# Reading the arginine patch: a nanobody against an *Labedella* phosphatase-family domain

The most distinctive residue of this site is an arginine on one of the target's helices. A second arginine lies near enough for one acidic side chain to pair with both, and around this basic patch the surface turns greasy and aromatic. The target is an endonuclease/exonuclease/phosphatase domain-containing protein from *Labedella*, and the binder is a nanobody. Both the structures and the binding outcomes described here were computed, not measured.

Target sequence: MRILSYNLWHHRAASELRGLAELHDADVVCVQEAHADDLPRRLGDFELAATTSTGLLGLGVYVRPDRFAVTFHRAFRLKPGLHDLFLLRDTERLLAVRLVDRRTGERATVASFHAAPLTATNVLRRHQISAAHMLLAEVADGDPVVMIGDFNYPLFRSRLERVAALDGFSVTFSDEPTYRHTASLATHFDFLTSRGMRIDAVRTLPAGASDHRPILLDAAMASVVAEDADRRVRTV

Starting nanobody: QVQLVESGGGLVQVGGSLRLSCVVSGSIEDILLIGWYRQAPGKRREMVADILIFGKAEYAGSVKGRFTISRDNAKKTSYLQMNNVKPEDTGVYYCRLVSDIEYWGQGTQVTVSS

Folding the sequences together gives this model.
Amino acid sequence: MRILSYNLWHHRAASELRGLAELHDADVVCVQEAHADDLPRRLGDFELAATTSTGLLGLGVYVRPDRFAVTFHRAFRLKPGLHDLFLLRDTERLLAVRLVDRRTGERATVASFHAAPLTATNVLRRHQISAAHMLLAEVADGDPVVMIGDFNYPLFRSRLERVAALDGFSVTFSDEPTYRHTASLATHFDFLTSRGMRIDAVRTLPAGASDHRPILLDAAMASVVAEDADRRVRTV
Amino acid sequence: QVQLVESGGGLVQVGGSLRLSCVVSGSIEDILLIGWYRQAPGKRREMVADILIFGKAEYAGSVKGRFTISRDNAKKTSYLQMNNVKPEDTGVYYCRLVSDIEYWGQGTQVTVSS
Repeated sequence: MRILSYNLWHHRAASELRGLAELHDADVVCVQEAHADDLPRRLGDFELAATTSTGLLGLGVYVRPDRFAVTFHRAFRLKPGLHDLFLLRDTERLLAVRLVDRRTGERATVASFHAAPLTATNVLRRHQISAAHMLLAEVADGDPVVMIGDFNYPLFRSRLERVAALDGFSVTFSDEPTYRHTASLATHFDFLTSRGMRIDAVRTLPAGASDHRPILLDAAMASVVAEDADRRVRTV
Repeated sequence: QVQLVESGGGLVQVGGSLRLSCVVSGSIEDILLIGWYRQAPGKRREMVADILIFGKAEYAGSVKGRFTISRDNAKKTSYLQMNNVKPEDTGVYYCRLVSDIEYWGQGTQVTVSS
């Protein structure tokens, strides 16, 4: 399964999605900072499986409908930051989609995620990430899970990795920085957490119109036939 | 521990200029943002300006084009240059530092007189 994730920077990079998804043979496309009402229902061979309710900081998930059945989707609100409270924003920061591979019957939950911006504390972002993991663990009901997107977590990643491990999730970074404000400072804002899924590669793609670079995840769904069917999915 | 000390407040005439300073003392390793907030009597505390670790500055609409935030990393200091001040700029100005947690200064009073 190949997942493209892209923070569109207030929808500015939305026109690039079809080309990137086709060029890299994506199966799933996760977006952040989309204008939710402006996301097309079709993106070439992809269909919009879910989006957040409204707003300029929307999330979206596209899937190939000939490969995946969508059996569940939901957007979730997480603990607000100071600016959310001042602006009276009620921002959905997690968009979960449950998939069934039509050929193999293998199940996975994929989520587009956008944590609070750097005006919030890392403590708040860790709280949002842990809450998102708990919600995804419930939605997935033992199936493999990946949460991919903009974590807004450029520093002190060992604290994040520790919290994710307590939640039963692993953190995986791409091969190159995903955000570059100046030539002297570049870091990862965009990455993923996962449980019960083998992560084969995570690549940062070339910059486009966004201040974020897209990332491409190569992951294998856990085989139900290769494991004890009454117990658990194997983790990577 | 980490302390934030604001200075440079005081009385300024309408249309005048004032420069606020915020000095960070103590050891801190993960500064994500330094910003300025203000509070007028009987009003909510509001964001004025902030500057990210990467040097990007953002401003409230009411001060954009009049105020400039900057930082001097060698001196561990943030500055707020206030130009063309208005009566509505009167209030207590607080320095904010965001890291794993947030820190606030004690505040400095700015009074704009006609």

Numbering runs sequentially along each chain, not by an antibody scheme. The arginines are target R126 and R159. In the starting model, binder D100, in CDR3, formed salt bridges with both. Binder F54, in CDR2, sat among target P154, H181, L185, T187 and F189, while CDR1 lay against target L155, F156 and T119. That design was the first baseline.

## The L155–F156 loop

The first mutant combined L32R in CDR1 with G55F in CDR2. Once both edits are made, the binder is predicted to grip the target far more loosely than the baseline does, so neither was kept. L32 had rested on target L155, and G55 had only brushed H181. No trustworthy pose emerged for the mutant, so its new contacts are unknown. A likely problem is the charged arginine replacing a greasy side chain against a leucine, though the pair cannot be separated.

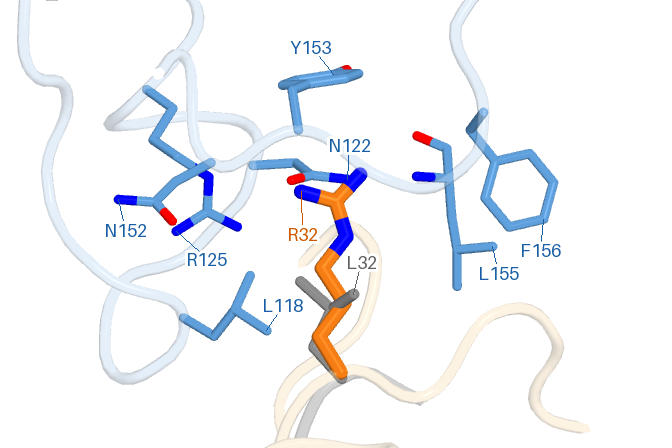
L32R laid onto the earlier design's pose, with the old side chain gray, the new one orange, and target L118, N122, R125, N152, Y153, L155 and F156 blue. These views use one predicted model apiece and draw its polar contacts as dashes; only those that persist from model to model count as bonds in the text.

The next mutant paired D30K in CDR1 with D50S in CDR2. I'd call this pair a clear loser for predicted binding, and the baseline stayed put. D30 had packed against target F156, while D50 made only light contact with H83 and T119. The mutant's pose was again too uncertain to read. One plausible cause is that lysine put positive charge on a side of the site already rich in arginine; D50S may have contributed.

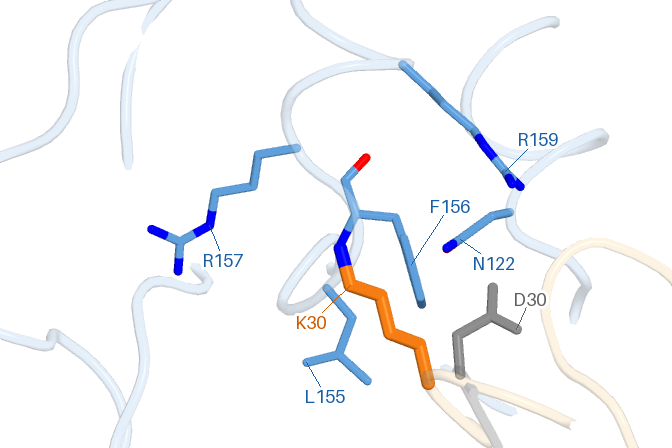
D30K laid onto the earlier design's pose, with target N122, L155, F156, R157 and R159.

## The arginine patch and the T119–V123 stretch

Attention then moved to CDR3, with D100E and I101E together. The model says these edits leave the interface about as strong as before, and they were not carried forward. D100 had bridged target R126 and R159 and shared a backbone-to-backbone hydrogen bond with V123. E100 kept both salt bridges and packed on V123 and R159, but that hydrogen bond was no longer listed. Residue 101 touched T121 and V123 only lightly before and after. Retaining the acid at 100 probably explains much of the tolerance.

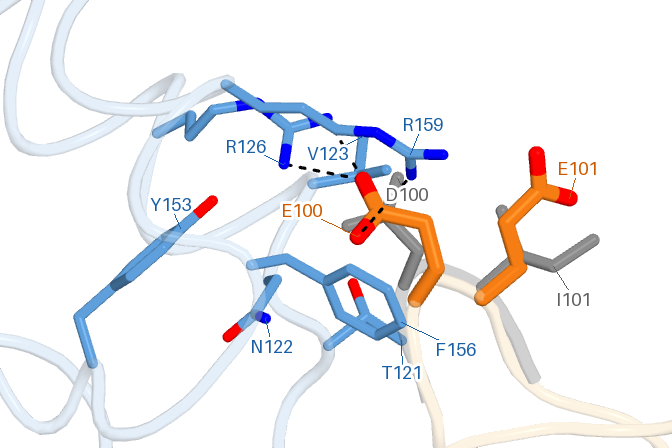
D100E and I101E, with target T121, N122, V123, R126, Y153, F156 and R159.

R96I and S99G, both in CDR3, came next. Per the model, binding after these edits moves sharply downward relative to the baseline, which was retained. The R96 side chain had hydrogen-bonded to the backbone of target T119, and S99 had paired backbone to backbone with N122. No reliable pose shows what replaced them. Isoleucine has no polar group to make R96's hydrogen bond, a probable part of the loss, but the share due to S99G is unknown.

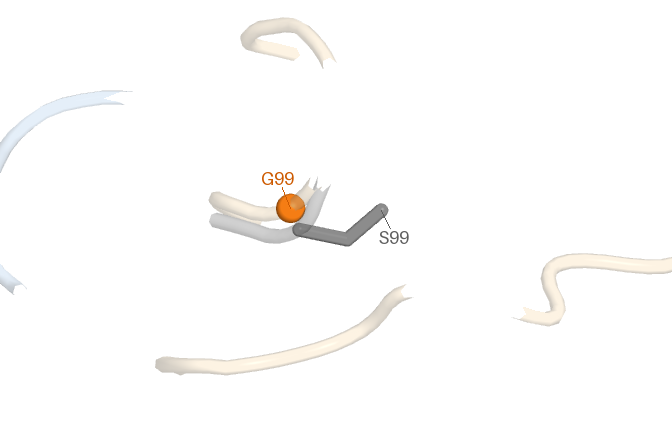
S99G, where no target residue is close enough to be drawn.

L33M, in CDR1, was made alone. Grafting it onto the baseline improves the predicted grip on the target, and M33 was carried forward. Leucine had packed on target T119, and methionine did the same. The listed gains were elsewhere: binder Y37 and M47, both framework residues, now packed on target H83. Methionine's more flexible side chain may have let these neighbors settle better, though the contacts do not prove it.

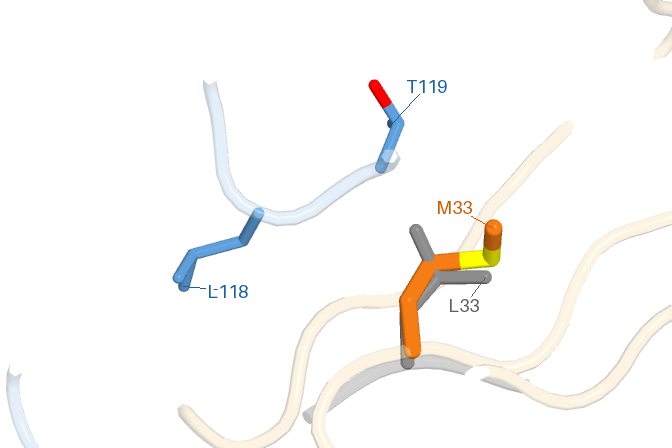
L33M, with target L118 and T119.

On this new baseline, V98P changed a CDR3 residue that packed on target T121. The edit seems to hurt badly in the prediction, and V98 was kept. The mutant's pose could not be trusted, so no replacement contact can be described. Proline is rigid and restricts the backbone, which could disturb a loop whose next residues depend on backbone hydrogen bonds to the target.

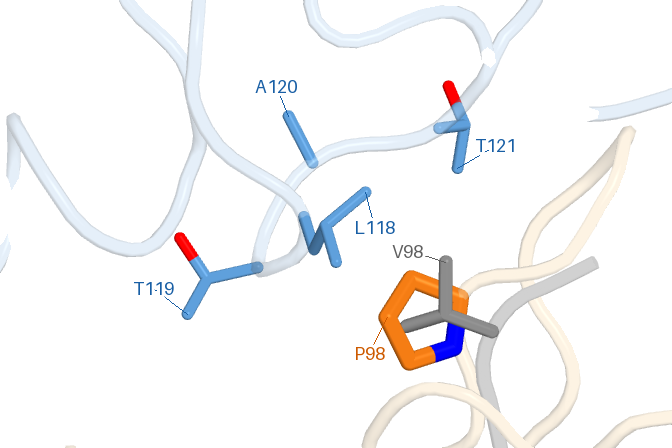
V98P, with target L118, T119, A120 and T121.

M33L and S99D were then tried together, the first undoing the edit just adopted. Once they are made, the binder is expected to hold the target far more loosely than the baseline does; M33 and S99 remained. M33 had packed on target T119, and S99 had lightly touched T121, N122 and F156. The mutant gave no dependable pose. Since M33L alone would merely restore the starting design, S99D probably carried much of the loss, but the contacts do not say why.

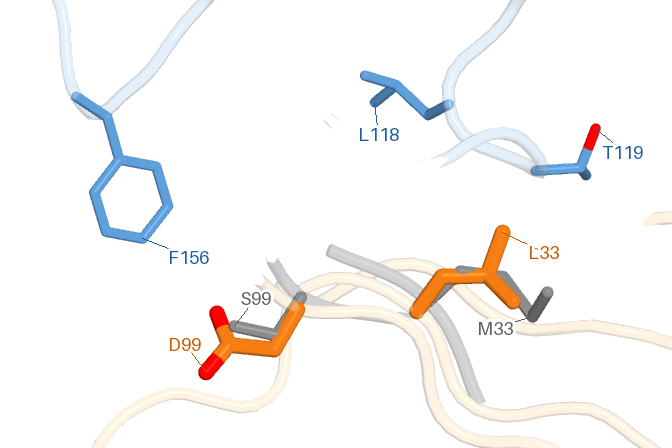
S99D and M33L laid onto the earlier design's pose, with target L118, T119 and F156.

D100G, by itself, tested the center of the arginine patch. I'd call it a heavy loser for predicted binding, and D100 stayed. The aspartate had bridged target R126 and R159, packed on R159 and hydrogen-bonded through its backbone to V123. Although the mutant's own pose was unreliable, glycine has no side chain to answer the two positive charges, which is the likeliest reason for the fall.

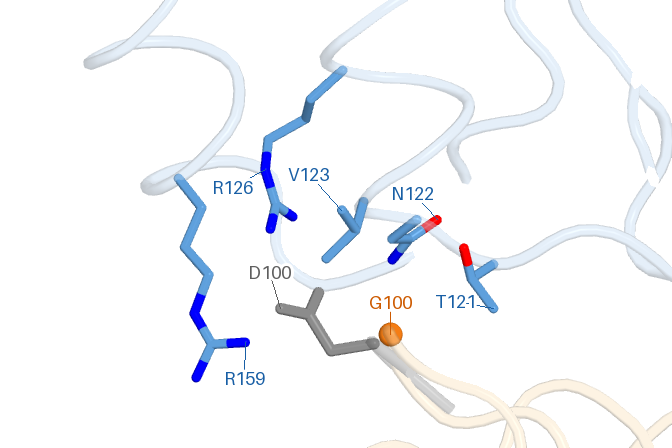
D100G laid onto the earlier design's pose, with target T121, N122, V123, R126 and R159.

## Between the strands and the patch

E29D in CDR1 was joined with G55R in CDR2. The model says this mutant weakens the interface severely, so the baseline did not change. That verdict sits oddly beside the new contacts. R55, where glycine had made no steady contact, packed on and hydrogen-bonded to target Y179, formed a salt bridge with D211, and made a backbone hydrogen bond to H181. D29 kept a light touch on F156 but lost the one E29 had on R159. Meanwhile, binder Y37 and M47 lost their contacts with H83. The new contacts may have cost the binder its fit at H83.

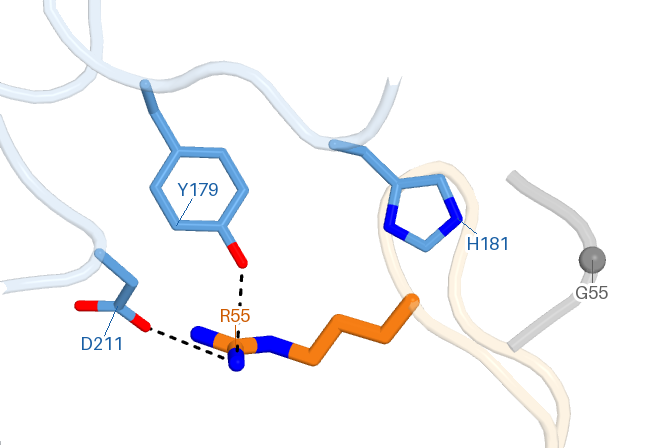
G55R, with the old binder laid onto the new pose and target Y179, H181 and D211 drawn.

S99N and D100E went in together. Per the model, binding after these edits moves upward relative to the baseline, and both were carried forward. S99 had made only light contacts; N99 shared a backbone-to-backbone hydrogen bond with target N122. E100 retained D100's salt bridges to R126 and R159 and its backbone link to V123, while adding a hydrogen bond to N122 and packing on N122 and F156. Glutamate keeps the negative charge on a longer side chain, which may explain the wider contact. The pair shares the credit.

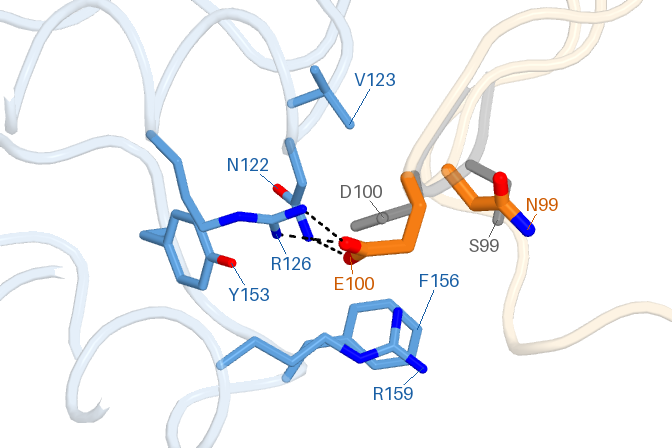
D100E and S99N, with target N122, V123, R126, Y153, F156 and R159.

With M33, N99 and E100 now in the baseline, G55H and V98W were made together. Grafting them on loosens the predicted grip on the target greatly, and both were dropped. G55 had barely reached target H181, and V98 had packed on T121. No convincing pose was obtained. Tryptophan is far bulkier than valine and may not fit beside T121, but G55H could equally be involved.

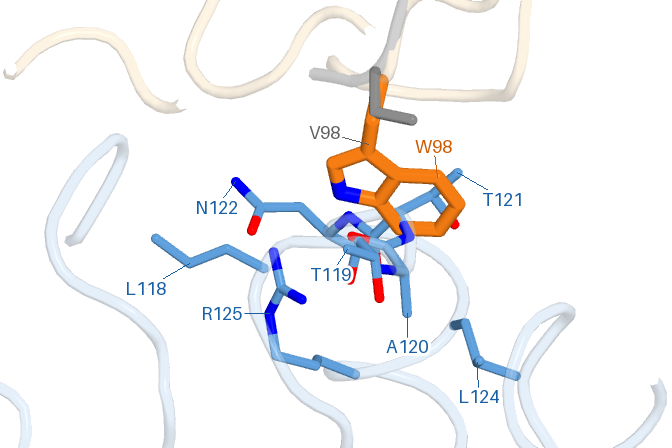
V98W laid onto the earlier design's pose, with target L118, T119, A120, T121, N122, L124 and R125.

## The helix edge at L82 and H83

L52M in CDR2 was combined with R96Q in CDR3. The change seems to hurt a great deal in the prediction, leaving the baseline in place. L52 had lightly touched target L118 and T119. R96 had packed on L82 while its side chain hydrogen-bonded to the T119 backbone. The mutant's pose was too doubtful to compare. Glutamine is polar but shorter than arginine, so it may not span both contacts; L52M's part is unresolved.

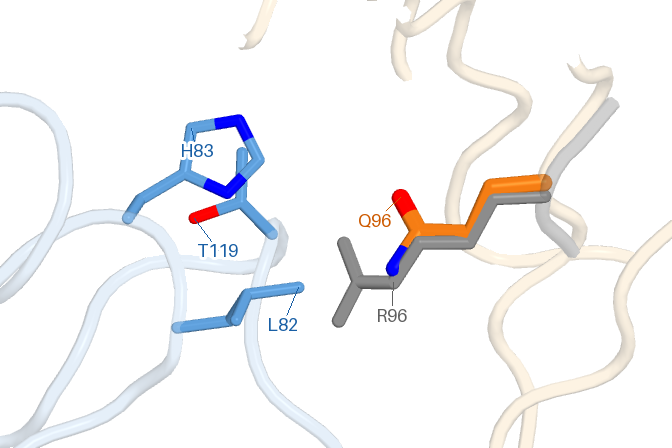
R96Q, with target L82, H83 and T119.

R96Y came with I101Y, also in CDR3. Once these edits are made, the binder is predicted to grip the target much more loosely than the baseline does, and neither was retained. Y96 still packed on target L82 but lost the hydrogen bond to T119. Y101 packed on V123, where I101 had made light contact. Binder D30 gained F156 and F54 gained L118, yet E29 lost its salt bridge with R159, K56 its packing on H181, and E100 its packing on N122. The added aromatic surface apparently did not make up for the lost polar contacts.

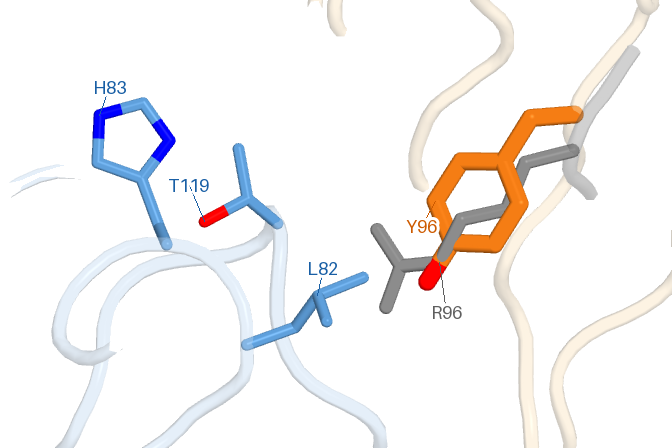
R96Y, with target L82, H83 and T119.

R96K then changed that position alone. I'd call it a marked loser for predicted binding, and R96 was kept. K96 only grazed target L82 and made no hydrogen bond to T119. Elsewhere, E29 lost its salt bridge with R159, and Y37 lost its hydrogen bond to H83 and its packing on F86. Lysine keeps arginine's positive charge, so charge alone does not seem to be what this position supplies.

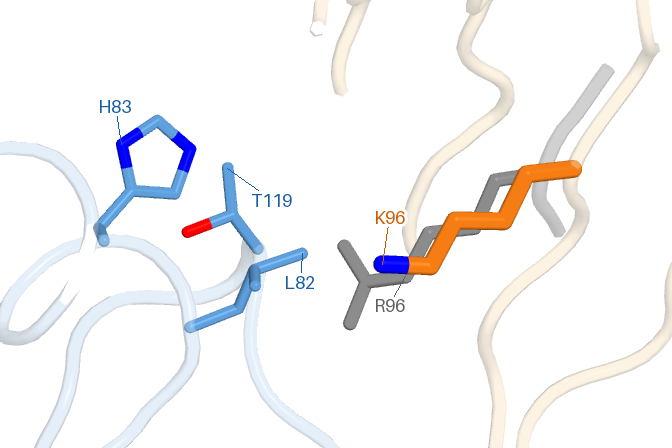
R96K, with target L82, H83 and T119.

## The strand pocket around H181

D50G and F54E altered CDR2 together. The model says they weaken the interface drastically, and the baseline held. D50 had lightly touched target H83 and T119. F54 had packed on Y179, H181, L185, T187 and F189. The mutant's pose gave no reliable view of what followed. Swapping an aromatic ring for a charged glutamate in this largely greasy, aromatic pocket is a likely cause, although D50G was not tested separately.

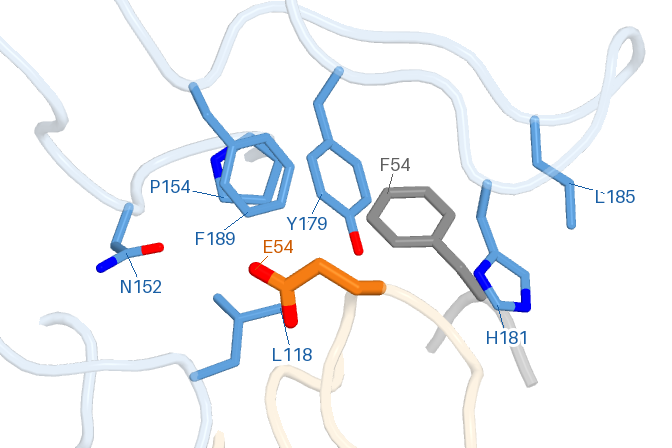
F54E laid onto the earlier design's pose, with target L118, N152, P154, Y179, H181, L185 and F189.

L52I and G55L also paired two CDR2 positions. Per the model, binding after these edits moves steeply downward relative to the baseline, and neither was adopted. Yet I52 packed on target L118 and T119, which L52 had only brushed, and L55 packed on Y179. Binder D30 also gained F156. Against this, E29 lost its packing on F156 and its salt bridge with R159, and Y37 lost F86. The added greasy contact may not have repaid those losses.

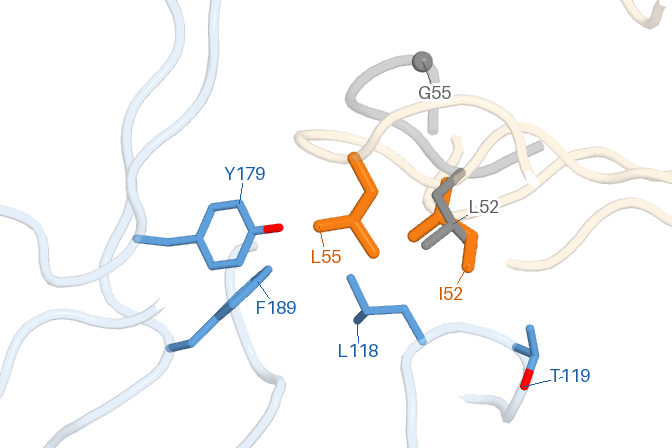
L52I and G55L, with target L118, T119, Y179 and F189.

## The finished interface

The best design overall is the starting nanobody with L33M, S99N and D100E. It is predicted to bind far better than the start, with a confidently modelled interface.

Final nanobody: QVQLVESGGGLVQVGGSLRLSCVVSGSIEDILMIGWYRQAPGKRREMVADILIFGKAEYAGSVKGRFTISRDNAKKTSYLQMNNVKPEDTGVYYCRLVNEIEYWGQGTQVTVSS

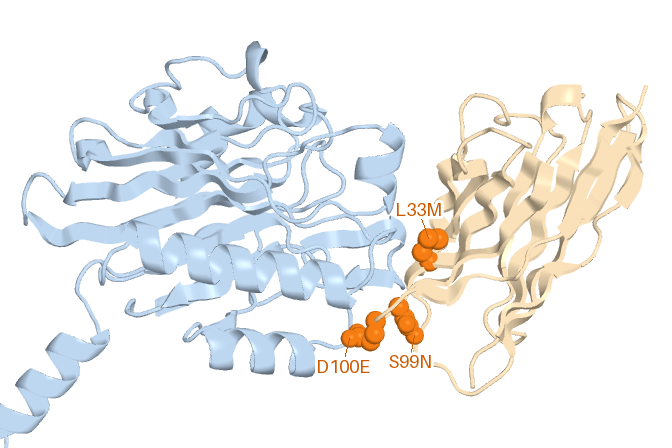
The whole final complex, with the target pale blue, the binder pale orange and the side chains that differ from the start shown as orange spheres.

## What this target wants from a binder

The predictions favor an acidic side chain at binder position 100, facing target R126 and R159. Glycine there was far worse on its own. Glutamate was roughly neutral alongside I101E and part of a gain alongside S99N, so it looks at least acceptable, but its separate benefit over aspartate is unproven.

They also favor arginine at 96, where it can pack on target L82 and hydrogen-bond to the T119 backbone. Isoleucine, glutamine, tyrosine and lysine all came with large losses, and lysine did so alone. At 33, methionine beat leucine beside T119. At 98, valine suits T121: proline failed alone, and tryptophan failed in company. At 99, asparagine did well with E100, while glycine and aspartate appeared only in failing pairs.

In CDR2, F54 is best left aromatic among target Y179, H181, L185, T187 and F189; the one charged replacement failed, though with D50G beside it. Keeping G55 is the cautious choice, since phenylalanine, arginine, histidine and leucine all appeared in mutants that fell far behind, each with another edit. The same caution covers L32, D30, D50 and L52.

Finally, new contacts are not enough by themselves. Several mutants gained some and still fell far behind while losing contacts at target H83, F86 or R159. The predictions favor edits that leave those anchors in place.